# Designing a minibinder for a nucleotidyltransferase domain

The binder covers a helix and neighbouring strands and loops of a polymerase beta nucleotidyltransferase domain-containing protein. The helix mixes aromatic and basic side chains, while the strands offer aspartates and isoleucines. The 80-residue binder faces this surface with its helices 1 and 5.

Target: MKDDLRREIESALREENFTLVKIILFGSRARGNHTSESDWDILIVVKEQLSPVKKRDIWLKIYRALHRKFPGNSFDIIIKSEQEFESEKSVVNTISSEAMKEGILL

Starting binder: SELDRLLRRKLRKFKRYLRRYYPEEAEAIESYDDETITVEDVANSNFYDVVYSINERYFHDQYVQDFYFFLEFALEELAQ

The predicted pose of the binder on its target:
Amino acid sequence: MKDDLRREIESALREENFTLVKIILFGSRARGNHTSESDWDILIVVKEQLSPVKKRDIWLKIYRALHRKFPGNSFDIIIKSEQEFESEKSVVNTISSEAMKEGILL
Amino acid sequence: SELDRLLRRKLRKFKRYLRRYYPEEAEAIESYDDETITVEDVANSNFYDVVYSINERYFHDQYVQDFYFFLEFALEELAQ
């Protein structure tokens, strides 16, 4: 399933001319203390800067693709530019830093 | 429907998040029943507008943004 998640996300990003840098699974599923009903907490890092409109559009495209492929699953999707991720990953209590601590690369 | 089940799950998580970090905002959405709400209920009520206002106020909060985008997704799916 993790390989399929990466493929769907990468495909959606490519269609919108975004460059995937990395995908990090975090939260309970990364820690291994999840249930079958637990969310998939997913941080997606792209090379390009993201305007609010582009972030919304790519978020919707990704969510639609994941929902169609994995209809019984709930996803929390966070999209950050590489610049945002690099600036935040060393800052306490950011999503990027939490993903660095516990995350699994997809 | 599957979409209604996802909405309920996400709303329960969102309510917990708001209670913890933005308790006054949590009060704005507590009246929407997270065990029975449907996407059609969202479309026929002020719920979307309430969440939109929260998202405008806390536009840097990624979890608030995720729930707001999910509502947009759900409404688009209903319209199809």
């Amino acid at each position: 399933m993790k390989d399929d998640l990466r493929r769907e996300i990468e495909s959606a990003l490519r269609e919108e001319n975004f460059t995937l840098v990395k995908i990090i699974l975090f939260g309970s599923r990364a820690r291994g203390n999840h249930t079958s009903e637990s969310d998939w907490d997913i941080l997606i890092v792209v090379k390009e800067q993201l305007s609010p409109v582009k972030k919304r559009d790519i978020w919707l495209k990704i969510y639609r693709a994941l929902h169609r492929k994995f209809p019984g699953n709930s996803f929390d999707i966070i999209i950050k530019s590489e610049q945002e991720f690099e600036s935040e990953k060393s800052v306490v209590n950011t999503i990027s830093s939490e993903a660095m601590k516990e995350g699994i690369l997809l | 429907s599957e979409l209604d089940r996802l909405l309920r799950r996400k709303l329960r998580k969102f309510k917990r998040y708001l209670r913890r970090y933005y308790p006054e905002e949590a009060e704005a959405i507590e009246s929407y029943d997270d065990e029975t709400i449907t996407v059609e209920d969202v479309a026929n009520s002020n719920f979307y507008d309430v969440v939109y206002s929260i998202n405008e106020r806390y536009f840097h909060d990624q979890y608030v943004q995720d729930f707001y985008f999910f509502l947009e997704f759900a409404l688009e799916e209903l319209a199809q």

All structures and binding effects here come from computation, not experiment. Each design alters the incumbent, the best binder so far, and substitutions always refer to the binder.

## Design 1

Q: What does F69I, in helix 5, do?

A: It gives a much poorer predicted binder. F69 lies against target R56 and W59, whereas the isoleucine variant cannot be placed reliably. A flat ring may suit that surface better than a branched chain.

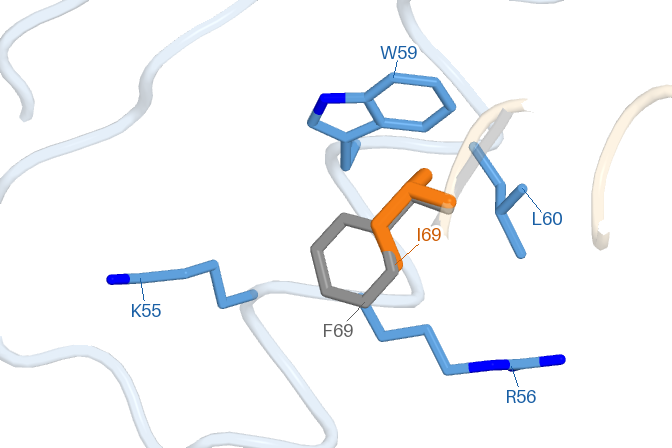
F69I laid onto the earlier pose near target R56 and W59, with the old side chain gray, the new one orange and target residues blue. Only one of the repeated predictions is pictured each time, with dashes for its possible hydrogen bonds; the text follows the consensus of the predictions, so the two can differ.

## Design 2

Q: How does reversing a helix 5 charge with E72K fare?

A: Predicted binding is about unchanged, and E72 stays. Lysine loses the salt bridge to target R56 but touches both R56 and L60, suggesting that nonpolar contact can compensate.

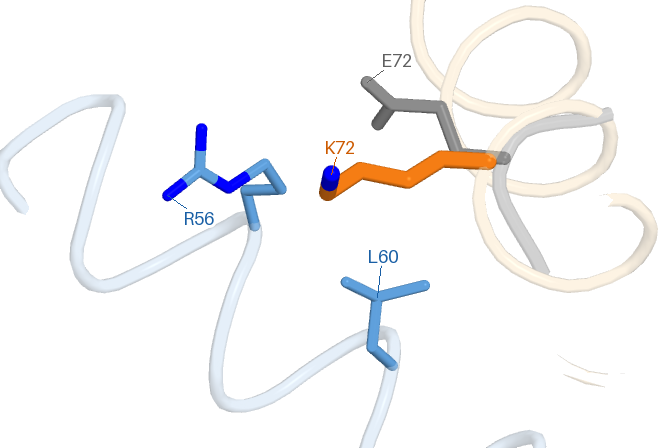
E72K beside target R56 and L60.

## Design 3

Q: What comes of Q62F, F69W and F70Y together?

A: The result is a comparable predicted binder, so none is kept. F62 adds target K80 to its I78 and I95 contacts, W69 adds K55, and Y70 still meets target Y63. The extra bulk brings no net gain.

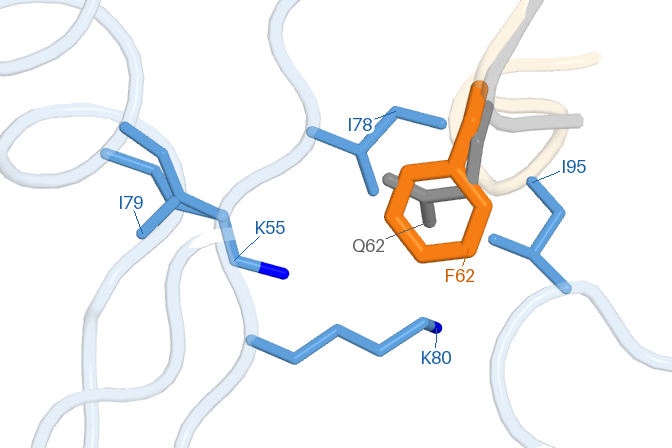
Q62F near target I78, K80 and I95.

## Design 4

Q: Can leucine serve at position 69, with F69L?

A: This is a poorer predicted binder. Leucine still reaches target R56 and W59, so the difference may lie in how broadly a ring covers them.

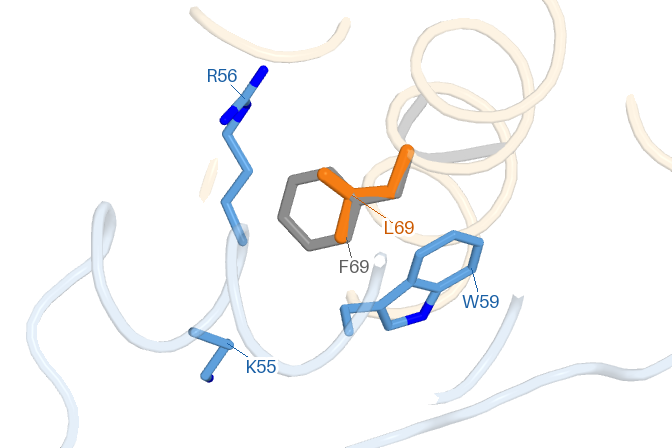
F69L against target R56 and W59.

## Design 5

Q: What follows from making the next residue polar, with F70N?

A: A much poorer predicted binder results. Like phenylalanine, asparagine touches target Y63, and it adds a hydrogen bond there and contact with W59. However, binder D66 loses its backbone hydrogen bond to target I77. Nonpolar bulk may help seat helix 5.

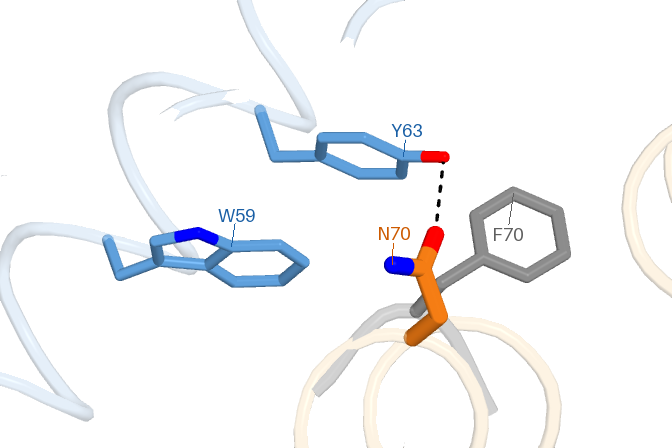
F70N beside target W59 and Y63.

## Design 6

Q: How does E76R, late in helix 5, compare?

A: It is a better predicted binder and becomes the incumbent. Salt bridges to target R56 and R64 give way to like-charge neighbours, but R76 and binder E72 both gain contact with target L60. Covering that leucine may outweigh the repulsion.

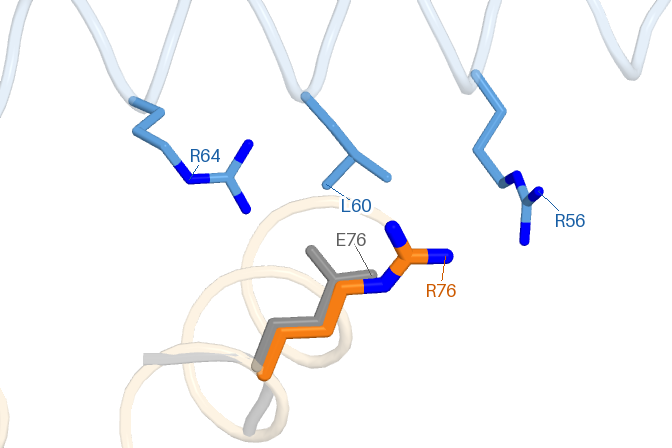
E76R among target R56, L60 and R64.

## Design 7

Q: What happens when E72G removes a side chain?

A: The design is a much poorer predicted binder. Glycine gives up the contacts with target R56 and L60, along with the R56 salt bridge. Its flexibility may also weaken the helix.

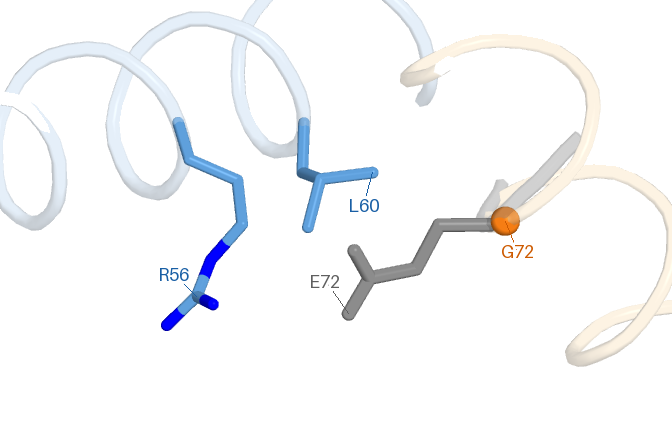
E72G near target R56 and L60.

## Design 8

Q: How does a flexible chain do, with F69M?

A: Methionine makes a much poorer predicted binder. It touches target R56 and W59 but misses K55, which F69 reaches in this incumbent. Being hydrophobic seems insufficient here.

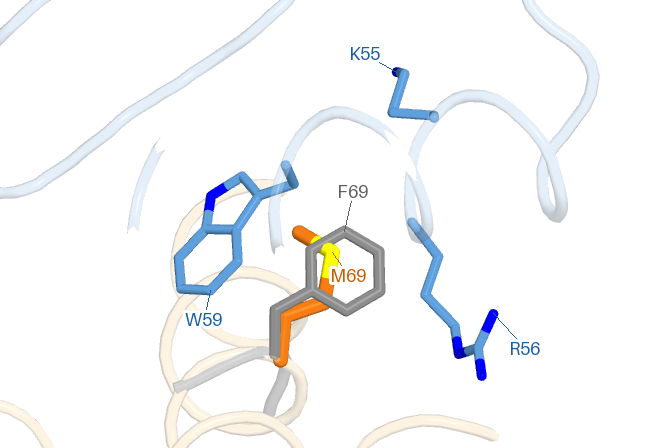
F69M near target K55, R56 and W59.

## Design 9

Q: What does Y63R do in helix 5?

A: It yields a better predicted binder and is carried forward. The tyrosine rests on target I95, whereas arginine forms salt bridges with D41 and E98. A long, positive side chain appears to match this acidic patch.

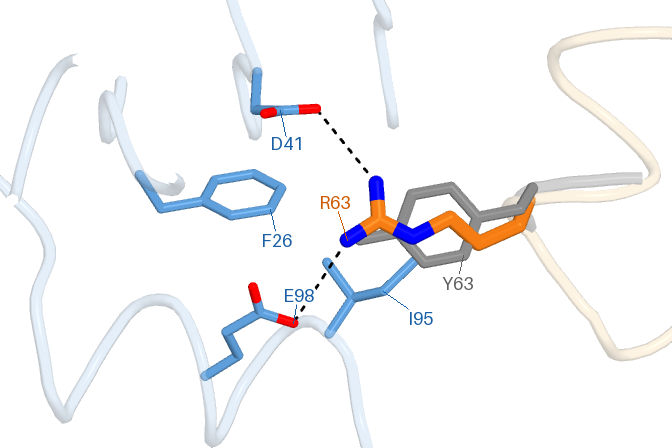
Y63R near target D41, I95 and E98.

## Design 10

Q: What is the effect of E77V, toward the end of helix 5?

A: The outcome is a poorer predicted binder. Short, uncharged valine cannot replace the salt bridge to target R64 and makes no lasting contact. Binder E2 also loses touch with target H67 and G72.

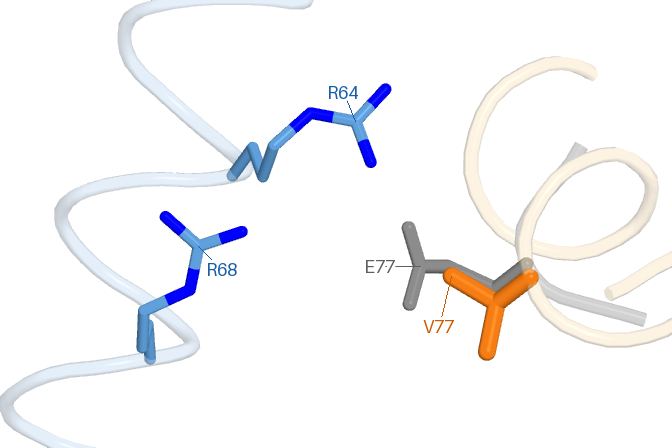
E77V near target R64 and R68.

## Design 11

Q: What if R76Q removes the positive charge?

A: It is an equivalent predicted binder, so R76 remains. Glutamine trades contact with target L60 for a hydrogen bond to R64 and avoids the like charge of R56. These effects may cancel.

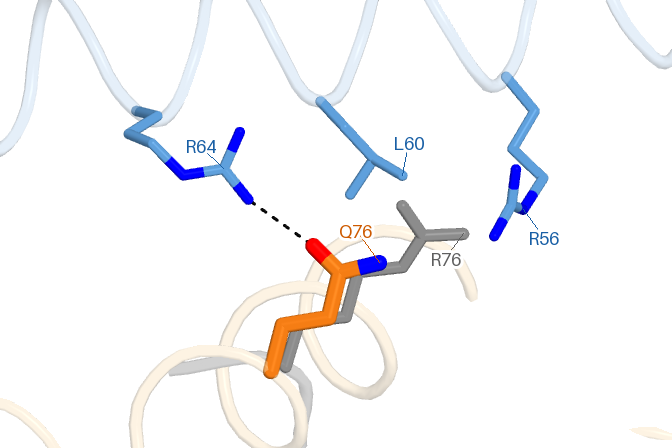
R76Q among target R56, L60 and R64.

## Design 12

Q: How do K13R in helix 1, R63F and F70Y fare together?

A: They make a much poorer predicted binder. R13 keeps salt bridges to target D39 and D76 but loses D41, F63 gives up those to D41 and E98, and Y70 still touches target Y63. Lost charge pairing is a plausible cause, though no substitution is isolated.

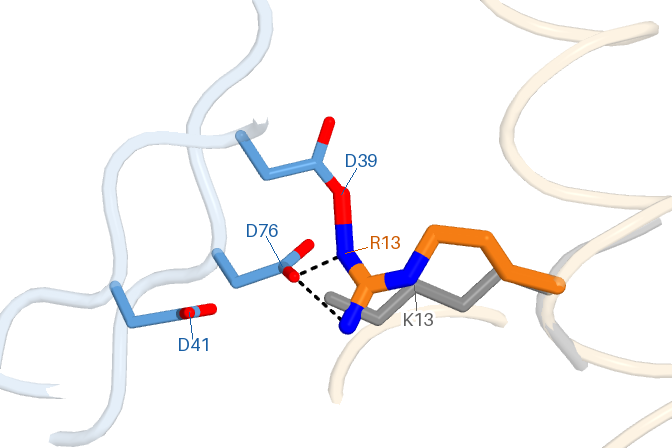
K13R near target D39, D41 and D76.

## Design 13

Q: What about R9S, R76Y and Q80Y, spanning helix 1 to the final loop?

A: The combination is a poorer predicted binder. Serine loses arginine's salt bridge to target D39 and hydrogen bond to the E37 backbone. Y76 meets R64 instead of L60, and Y80 loses a marginal R64 contact. Any of these could contribute.

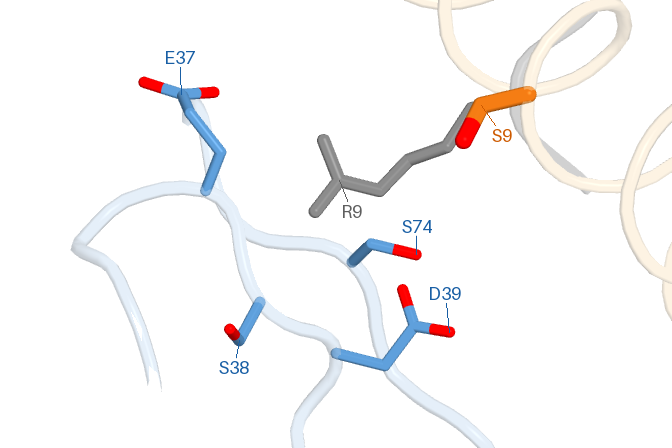
R9S near target E37, S38, D39 and S74.

## Design 14

Q: What does Q62D do opposite the target's strands?

A: A better predicted binder emerges and takes over as incumbent. Aspartate retains glutamine's contacts with target I78 and I95 and adds a salt bridge to K80, apparently worth more than the repulsion from nearby E88.

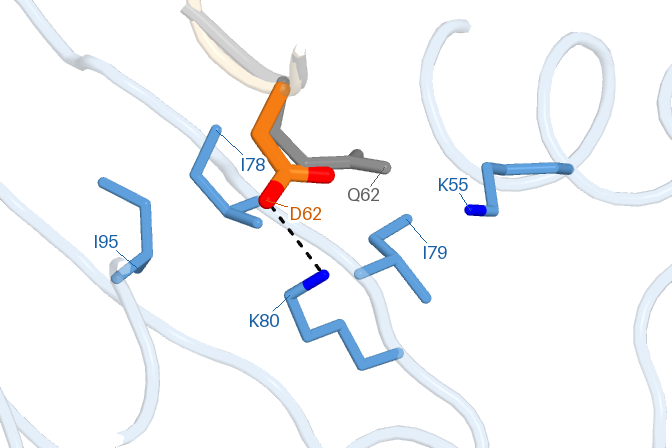
Q62D near target I78, K80 and I95.

## Design 15

Q: How does F73R, in helix 5, turn out?

A: It is a much poorer predicted binder. F73 nestles against target Y63, R64 and H67, but with arginine no dependable arrangement of the complex emerges. Losing the ring while adding positive charge beside R64 may explain this.

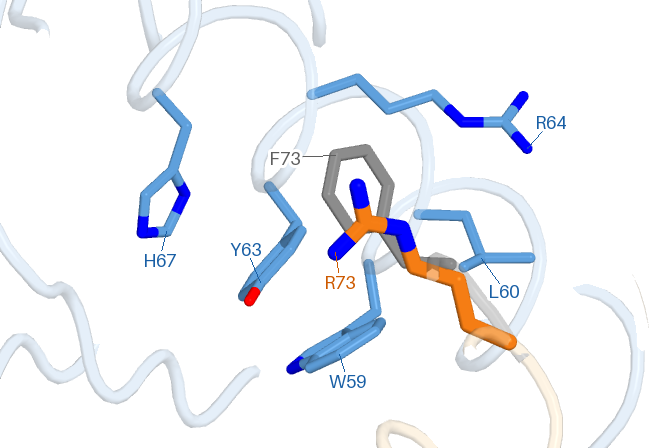
F73R near target Y63, R64 and H67.

## Design 16

Q: What do E2R in helix 1, R57K in helix 4 and E72I achieve?

A: The design is a similar predicted binder, and the incumbent stands. Position 2 shifts from target H67 to P71, while 57 stays off the interface. I72 keeps the R56 and L60 contacts without a salt bridge, which again looks dispensable.

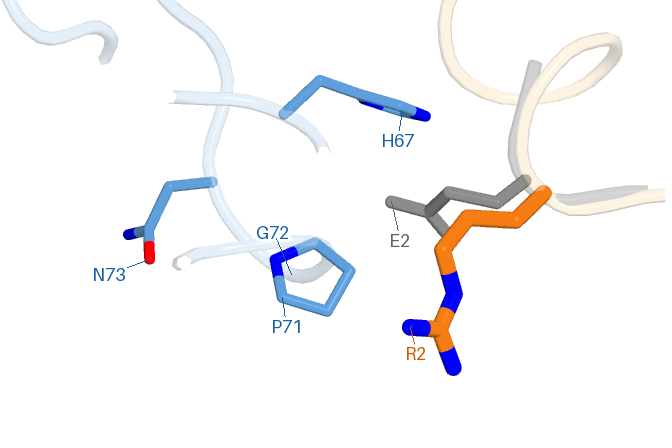
E2R near target H67, P71 and G72.

## Design 17

Q: What results from D66M, E72I and R76E, all in helix 5?

A: This is a better predicted binder, and all three are kept. M66 gives up hydrogen bonds to target W59 and the I77 backbone, but lies against D76 and I78 without aspartate's clash of charges with D76. I72 covers R56 and L60, while E76 exchanges L60 contact for a salt bridge to R64. Relieving repulsion at 66 and 76 may help, but the credit cannot be divided.

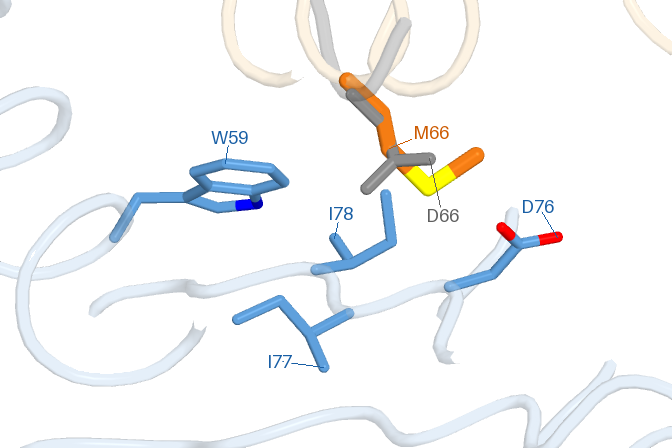
D66M near target W59, D76, I77 and I78.

## Design 18

Q: How do N46D in helix 4, F69Y and F70I compare?

A: Predicted binding holds about level, and the incumbent stays. Position 46 remains away from the target. Y69 keeps a ring against target R56 and W59 but loses K55, while position 70 moves from target Y63 to W59. Retaining a ring at 69 and nonpolar bulk at 70 may explain the tolerance.

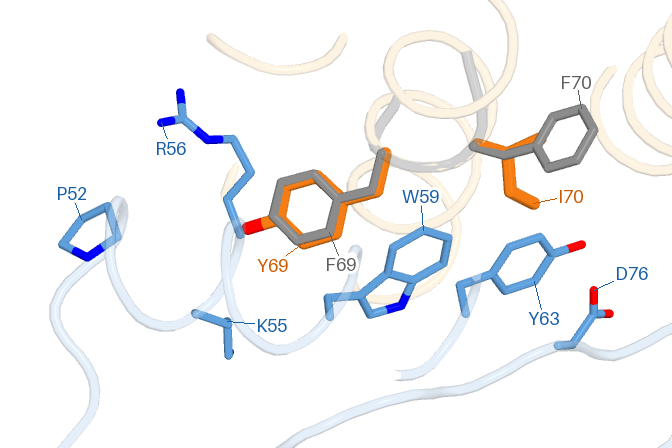
F69Y and F70I near target R56, W59 and Y63.

## What this target wants

Design 17 is the best overall, a far better predicted binder than the start, with a confidently modelled interface. It carries Q62D, Y63R, D66M and E72I, with position 76 back at glutamate.

Final binder: SELDRLLRRKLRKFKRYLRRYYPEEAEAIESYDDETITVEDVANSNFYDVVYSINERYFHDDRVQMFYFFLIFALEELAQ

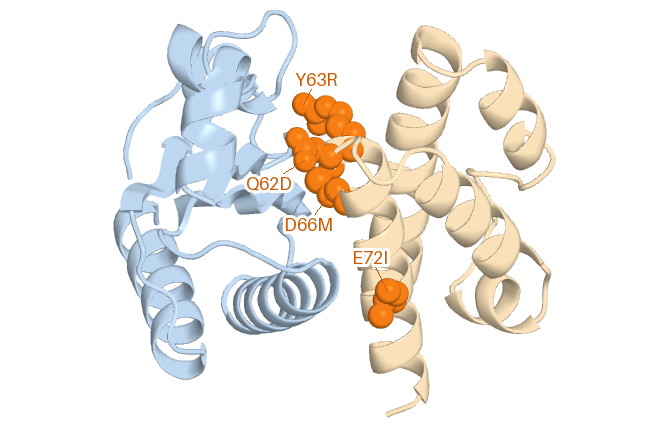
The final complex, with the target pale blue, the binder pale orange and side chains that differ from the start as orange spheres.

Against the target's helix, the predictions favor an aromatic ring at binder position 69, phenylalanine at 73 and a bulky nonpolar residue at 70. Position 72 needs enough side chain to reach target R56 and L60, with charge seemingly secondary, and 76 accepts several polar residues.

Around this core, they favor complementary charges: binder D62 for target K80, R63 for the acidic patch around E98, and E77 for R64. In helix 1, R9, K10 and K13 pair with the target's aspartates, though none is tested alone. Methionine at 66 suits the surface by target D76 and I78, but its support comes only from a combination.

The predictions argue against aliphatic chains at 69, asparagine at 70, glycine at 72, arginine at 73 and valine at 77.